Side-chain replacements in a nanobody against an Aeromicrobium protein

The target was an endonuclease/exonuclease/phosphatase domain-containing protein from Aeromicrobium.

Target sequence: MSAIFRLGFKNVLGSNWTRTHHRWPGRAEMLEREMHAPGGMQASVYFLVEVNRRAERRSLAHILPRWEVARSRHGHNDGYSDPAVHRLLETHEHPLGTFTRQQRHVLIARYEHVATGLEWVAATTHLSSSVHTTPEKAEASRQLQATRLVELCAEHAVDVVAADINNIAVRADTPRGILEAAGYTDWRAATDVQDVDVDVHHRIGEPLKRNGRHLDAIYLGPRVTAIDGRVQMTEPDSSDHLGLVCTVAISPR

Starting nanobody, numbered sequentially along the chain: QLQLVESGGGLVQAGGSMRLSCAASGTKLGNIMGWHRQAPGKQRELVARILFNFIIYDDSVKGRFTISRDNTKNTVYLQMNSLKVEDTAVYYCAAALLIDEEELIYEEYWGQGTQVTVSS

Predicted complex (target, then binder):
Amino acid sequence: MSAIFRLGFKNVLGSNWTRTHHRWPGRAEMLEREMHAPGGMQASVYFLVEVNRRAERRSLAHILPRWEVARSRHGHNDGYSDPAVHRLLETHEHPLGTFTRQQRHVLIARYEHVATGLEWVAATTHLSSSVHTTPEKAEASRQLQATRLVELCAEHAVDVVAADINNIAVRADTPRGILEAAGYTDWRAATDVQDVDVDVHHRIGEPLKRNGRHLDAIYLGPRVTAIDGRVQMTEPDSSDHLGLVCTVAISPR
Amino acid sequence: QLQLVESGGGLVQAGGSMRLSCAASGTKLGNIMGWHRQAPGKQRELVARILFNFIIYDDSVKGRFTISRDNTKNTVYLQMNSLKVEDTAVYYCAAALLIDEEELIYEEYWGQGTQVTVSS
């Protein structure tokens, strides 16, 4: 019997009070509506990156009361799960390596799906950006990190990778190509994704673009079937990244 | 201190083959090494890289080029077959050493390059 549920991924752009960004308290209210309002994400598990400070975690505890948290100790990647749907069993965190001193980690969480008893595993990460480095060093770091990621995914039998991979191109030498060579399927190839042509990364307060640029991804292992998916557009100013929503069916091993 | 010296470049006719060598000295090669190239007026690009147990090739050379290493000689190789005029470039060896084991921080080192010219 397959475990069927909805998952969400979002880079939440941790609190930033500079004059050029919307402040976290207002964005937290938008995120709450994005998760819970009719037409919102309404997932039973969320994988979040850029959860940078205690203020974000406190807000998330109010938004998702009594949810279980797979929490990073060193990274800024957290998993939030509804205990009525998923029982958190284990949390692991590993450094991925870097050439840029932008240290990145993967969070790996093992769950039991309550209704079926089926265990499943997710990996969540945020790969290196080009900020304050050369494009070549950032690309080399992402390549190293994706290689380490797929090794860890094999070691932990990861079913779902939900990540900001900072990569668009699919080549053998990119994170997307490395994930595909390791047997993971891009969610956009696995199902029809609503609003797939919307750029996931944008400037808060500006109109959304439709060039199909996705720096964020959901990658699915061989026992996972994607039922549906969408780019979540209901609260575009909650972050400079839109949310990704996918309904999955995970088959028994 | 890791030093990398490339050899084996030169002039070759299109369709021919060539083998580049990169001898490392000062320390042993780690788990990350590769070849890059830079054609006149273009940016340097990855050709092939060994990342631990993975080998990655640029799409333009896949099936024609083979990267390998010989740990006893502390050397990495690039076998280039079915060469095209578009493969003309300066080829650089690169290798990375782990400089912080706890944080997995790597630093990349480069050779001076060797010219490969493919004539039509």

All structures and binding effects described here were predicted by computation rather than measured.

The first variant changed Phe54 to Gln in the binder's CDR2 loop, and predicted binding was reduced. An aromatic ring gave way to a polar amide, but neither design could be placed reliably on the target, so the comparison was uncertain. The starting design remained the reference, the best design so far.

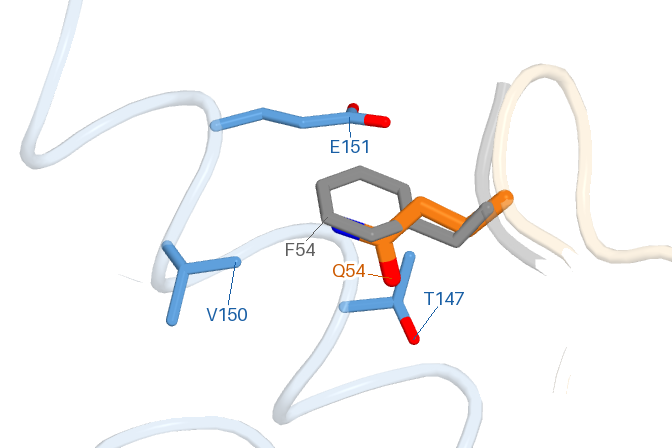
Binder Phe54 to Gln, with the old side chain in gray, the new one in orange, and target Thr147, Val150 and Glu151 in blue. These views use one predicted model apiece and draw its polar contacts as dashes; the discussion ignores those that don't recur across predictions.

Changing Ile56 to Thr, also in CDR2, was computed to be unfavorable. Threonine is smaller and more polar, but the binding orientation was again unresolved, leaving no contacts to explain the result.

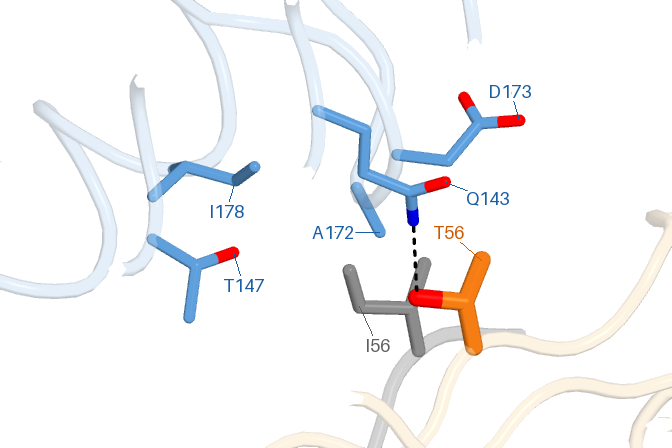
Binder Ile56 to Thr, with target Gln143, Asp173 and Ile178.

The next variant combined Ile56 to Leu in CDR2 with Leu97 to Ile and Ile105 to Leu in CDR3, and predicted binding was greatly improved. The binder now took up a defined position. Its Leu56 lay against target Gln143, Asp173 and Ile178, its Leu105 rested on target Thr98, and its Ile97 made no consistent contact. Each replacement altered branching while preserving size and hydrophobicity, which suggested a better fit of shapes, although none could be credited individually. This variant became the reference.

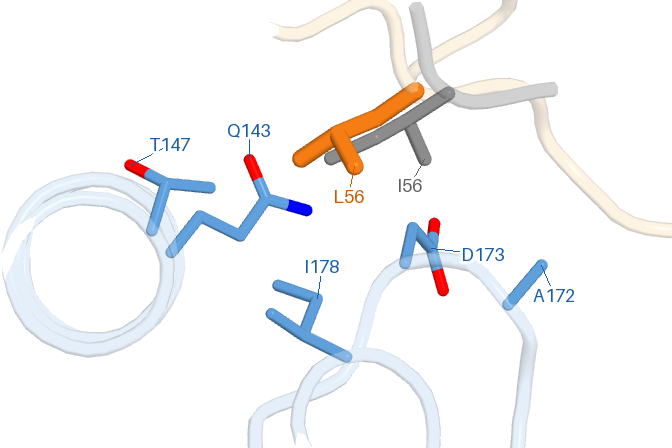
Binder Ile56 to Leu, with target Gln143, Asp173 and Ile178.

Leu51 to Ile in CDR2 was predicted to strengthen binding. Leucine had touched Gln143 and Leu144 on a target helix, and isoleucine kept both while adding Thr147, a turn farther along. Branching closer to the backbone probably suited this helical surface. The replacement was carried forward.

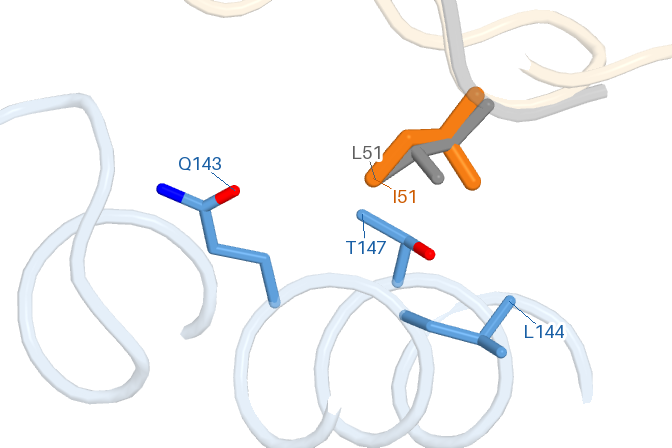
Binder Leu51 to Ile, with target Gln143, Leu144 and Thr147.

With Leu105 to Thr in CDR3, predicted binding was weaker. In the current reference, the leucine contacted both Thr98 and Phe99 of a target loop, whereas threonine reached only Thr98. The loss of nonpolar packing against the phenylalanine was the likely cost, and Leu105 was kept.

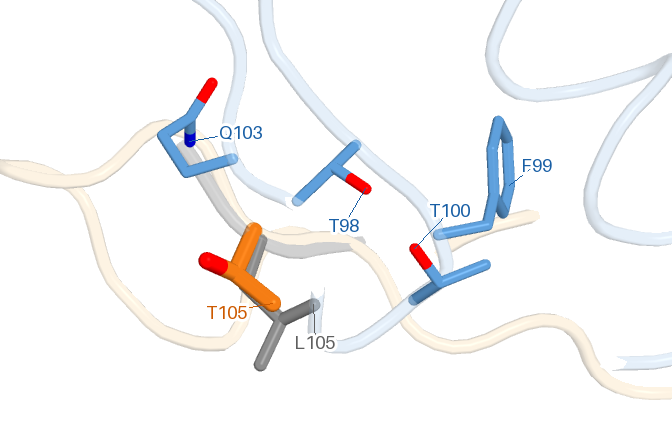
Binder Leu105 to Thr, with target Thr98, Phe99, Thr100 and Gln103.

Phe54 to Leu greatly reduced predicted binding. The ring had covered Thr147, Val150 and Glu151 on the target helix, while leucine met Thr147 and Ile178. Elsewhere, binder Phe52 gained contact with target Arg148, but binder Arg44 lost its salt bridge to target Glu136, and binder Asp59 lost its hydrogen bond to the backbone of target Ala172. Hydrophobicity alone seemed insufficient here, and the broad ring may have helped seat the whole binder.

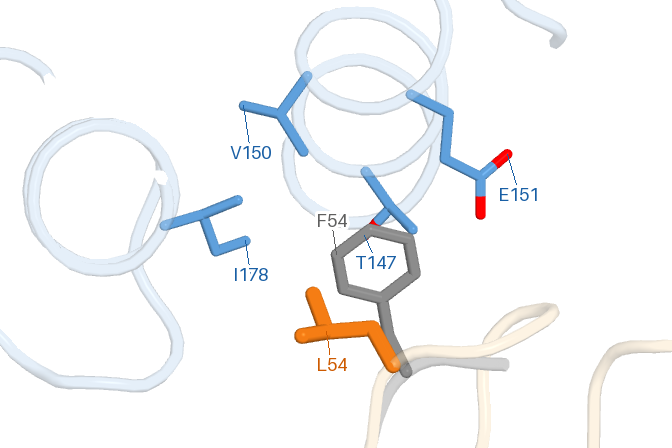
Binder Phe54 to Leu, with target Thr147, Val150, Glu151 and Ile178.

Leu56 to Asn was computed to be strongly unfavorable. Leucine had fitted against target Gln143, Asp173 and Ile178, but with asparagine the complex no longer had a dependable arrangement. Asparagine resembles leucine in outline, yet its amide is costly to bury without hydrogen-bond partners, which may have made it a poor neighbor for Ile178. The reference stood.

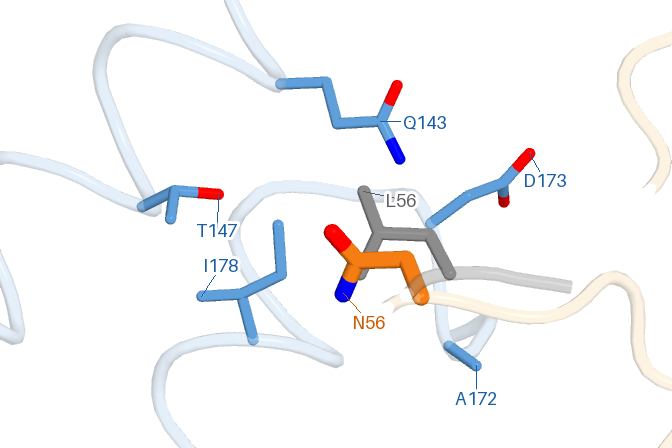
Binder Leu56 to Asn, with target Gln143, Asp173 and Ile178.

Tyr106 to Phe in CDR3 left predicted binding essentially unchanged. Both residues formed a backbone-to-backbone hydrogen bond with target Thr98 and lay against target Phe99 and Leu144. The tyrosine hydroxyl therefore appeared to contribute little. With no clear gain, the reference retained Tyr106.

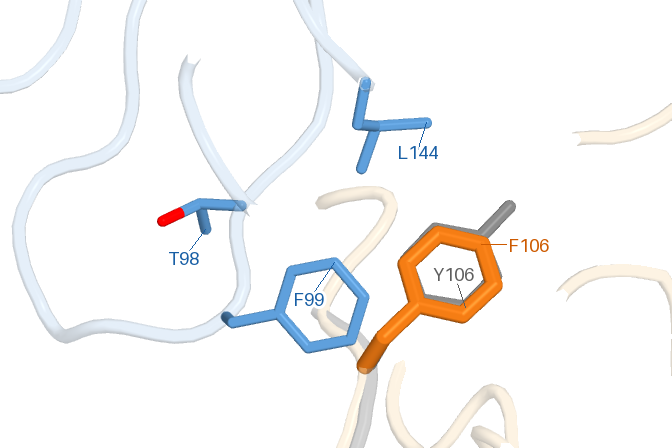
Binder Tyr106 to Phe, with target Thr98, Phe99 and Leu144.

At the same position, Tyr106 to His was predicted to weaken binding. The backbone hydrogen bond and the packing partners all persisted, so the contacts did not explain the difference. One possibility was that the smaller, more polar ring matched target Phe99 and Leu144 less well than either six-membered ring. Tyrosine again stayed.

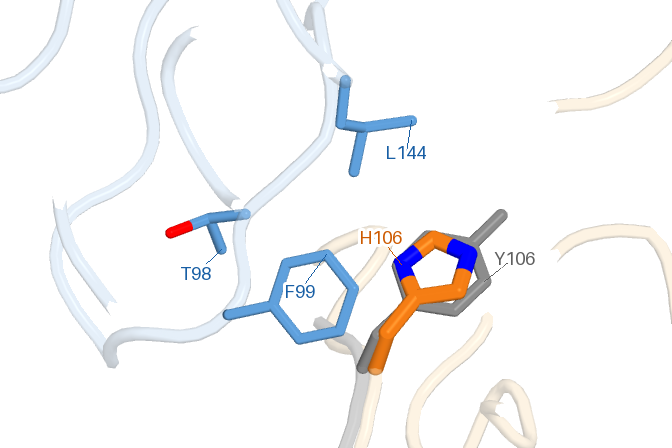
Binder Tyr106 to His, with target Thr98, Phe99 and Leu144.

For Phe54 to Ile, predicted binding was much weaker. Isoleucine remained in contact with target Thr147 but lost Val150 and Glu151. Like leucine, it apparently could not span the stretch of helix covered by the aromatic ring, and it was not adopted.

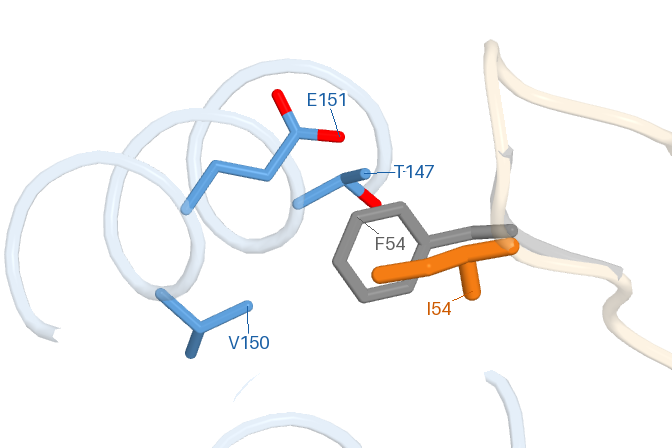
Binder Phe54 to Ile, with target Thr147, Val150 and Glu151.

Glu108 to Thr in CDR3 was computed to be favorable. Glutamate had pressed against target Phe99, which threonine only grazed, so added packing could not account for the gain. Removing a negative charge from beside a hydrophobic ring may have lowered the cost of shedding water. This variant became the reference.

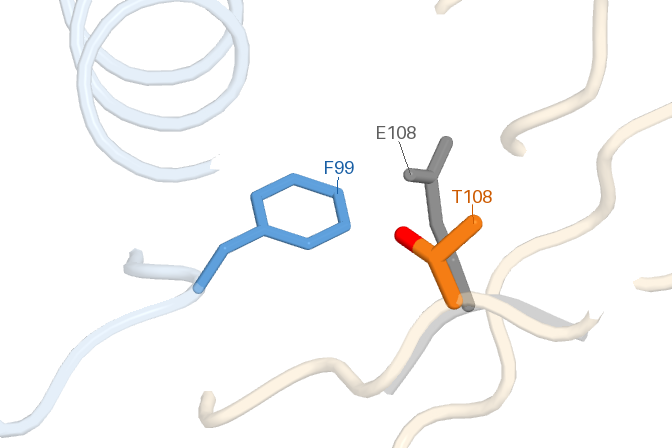
Binder Glu108 to Thr, with target Phe99.

When CDR3 was changed from Leu104 to Ser, predicted binding was reduced. Serine preserved the main-chain hydrogen bond with target Thr98 but gave up leucine's contacts with target Pro95 and Gly97. Binder Leu56 also gained contact with target Thr147, while binder Trp110 parted from target Glu136. The result suggested that nonpolar bulk mattered here in addition to backbone pairing, and Leu104 was retained.

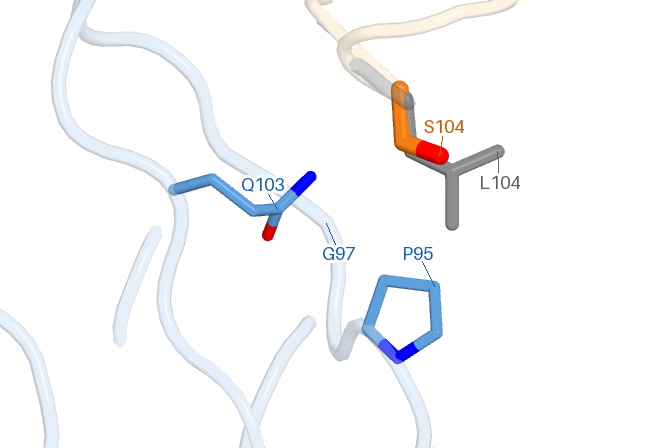
Binder Leu104 to Ser, with target Pro95, Gly97 and Gln103.

Ile51 to Val was predicted to weaken binding. Valine, branched in the same way but a carbon shorter, still met target Leu144 and Thr147 and no longer reached Gln143. A new contact between binder Phe52 and target Leu144 apparently did not compensate, and the reference stood.

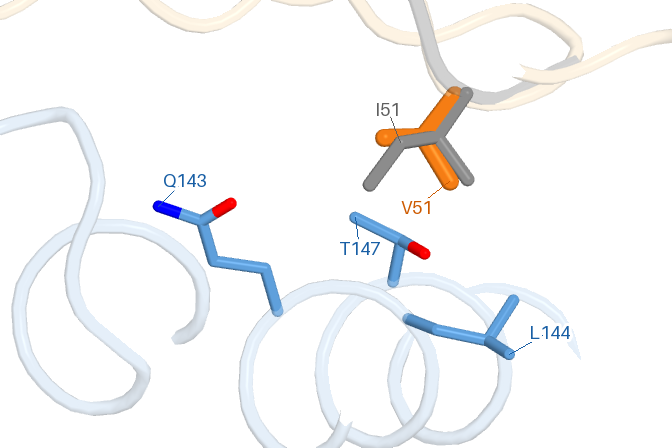
Binder Ile51 to Val, with target Gln143, Leu144 and Thr147.

Phe54 to Ile, now tested in the reference containing Thr108, again greatly reduced predicted binding. As before, contact with target Val150 and Glu151 disappeared and only Thr147 remained. Binder Leu105 picked up a contact with target Arg101, but the preference for phenylalanine held in both backgrounds.

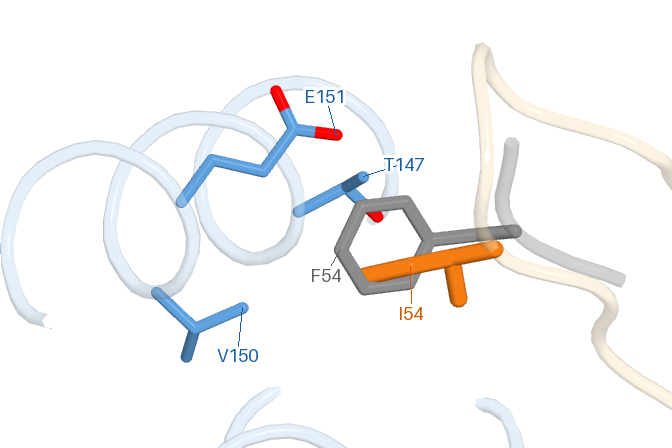
Binder Phe54 to Ile, with target Thr147, Val150 and Glu151.

Ile51 to Leu, which restored the starting residue, was computed to be unfavorable. Leucine kept target Gln143 and Leu144 but lost Thr147, while binder Phe52 gained contact with Leu144. Of the residues tried here, only isoleucine reached from Gln143 to Thr147, suggesting that both length and branching mattered. Ile51 was kept.

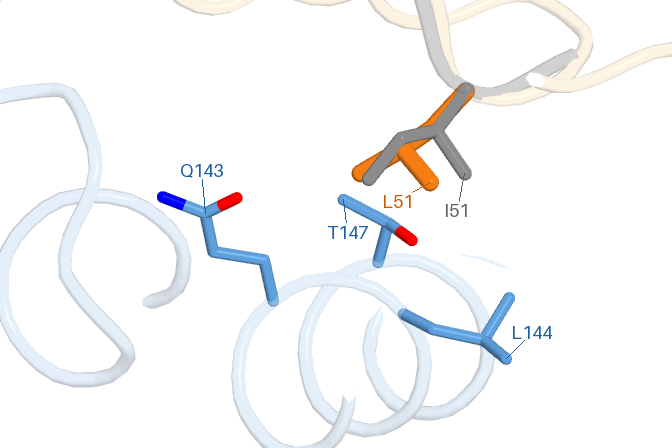
Binder Ile51 to Leu, with target Gln143, Leu144 and Thr147.

With Glu103 to Gln in the binder's CDR3, predicted binding was about the same. Either residue used its backbone to form a hydrogen bond with the target's Gln103, which probably explained why side-chain charge mattered little. An added contact between binder Leu105 and target Arg101 brought no evident benefit, and the reference kept Glu103.

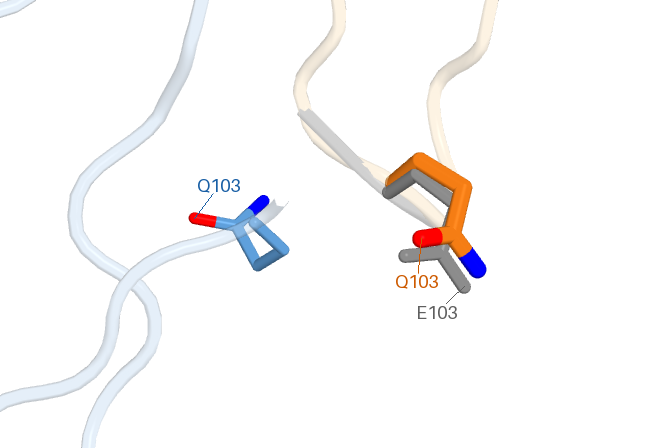
Binder Glu103 to Gln, with the target's Gln103.

The best design overall carried Leu51 to Ile, Ile56 to Leu, Leu97 to Ile, Ile105 to Leu and Glu108 to Thr. Its predicted binding was much stronger than that of the starting nanobody, and its interface was modelled with confidence.

Final sequence: QLQLVESGGGLVQAGGSMRLSCAASGTKLGNIMGWHRQAPGKQRELVARIIFNFILYDDSVKGRFTISRDNTKNTVYLQMNSLKVEDTAVYYCAAAILIDEEELLYETYWGQGTQVTVSS

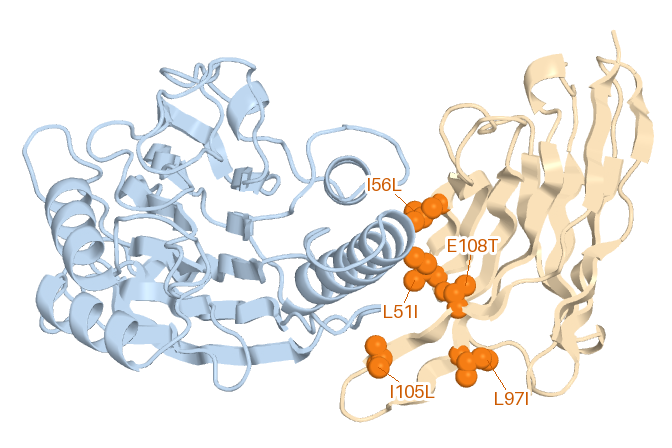
The final complex, with the target in pale blue, the binder in pale orange, and side chains that differ from the start as orange spheres.

Taken together, the predictions favored a binder that covered two neighboring target surfaces with closely fitting nonpolar side chains. Against the target helix bearing Gln143 to Glu151, and nearby Ile178, they favored isoleucine at binder position 51, phenylalanine at 54 and leucine at 56. Against the target loop from Pro95 to Phe99, they favored leucines at binder positions 104 and 105, tyrosine or phenylalanine at 106, and threonine over glutamate at 108. Binder position 103 accepted glutamate or glutamine.

Polar contacts accompanied this packing in the final model. The backbones of binder Leu104 and Tyr106 paired with target Thr98, while binder Arg44, Arg49 and Asp59 engaged target Glu136, Gln143 and Ala172, respectively, although these latter binder residues were never varied. The predictions weighed most heavily against exchanging the ring at binder position 54 for a branched aliphatic side chain or placing asparagine at 56. They also disfavored valine or leucine at 51, small polar residues at 104 and 105, and histidine at 106.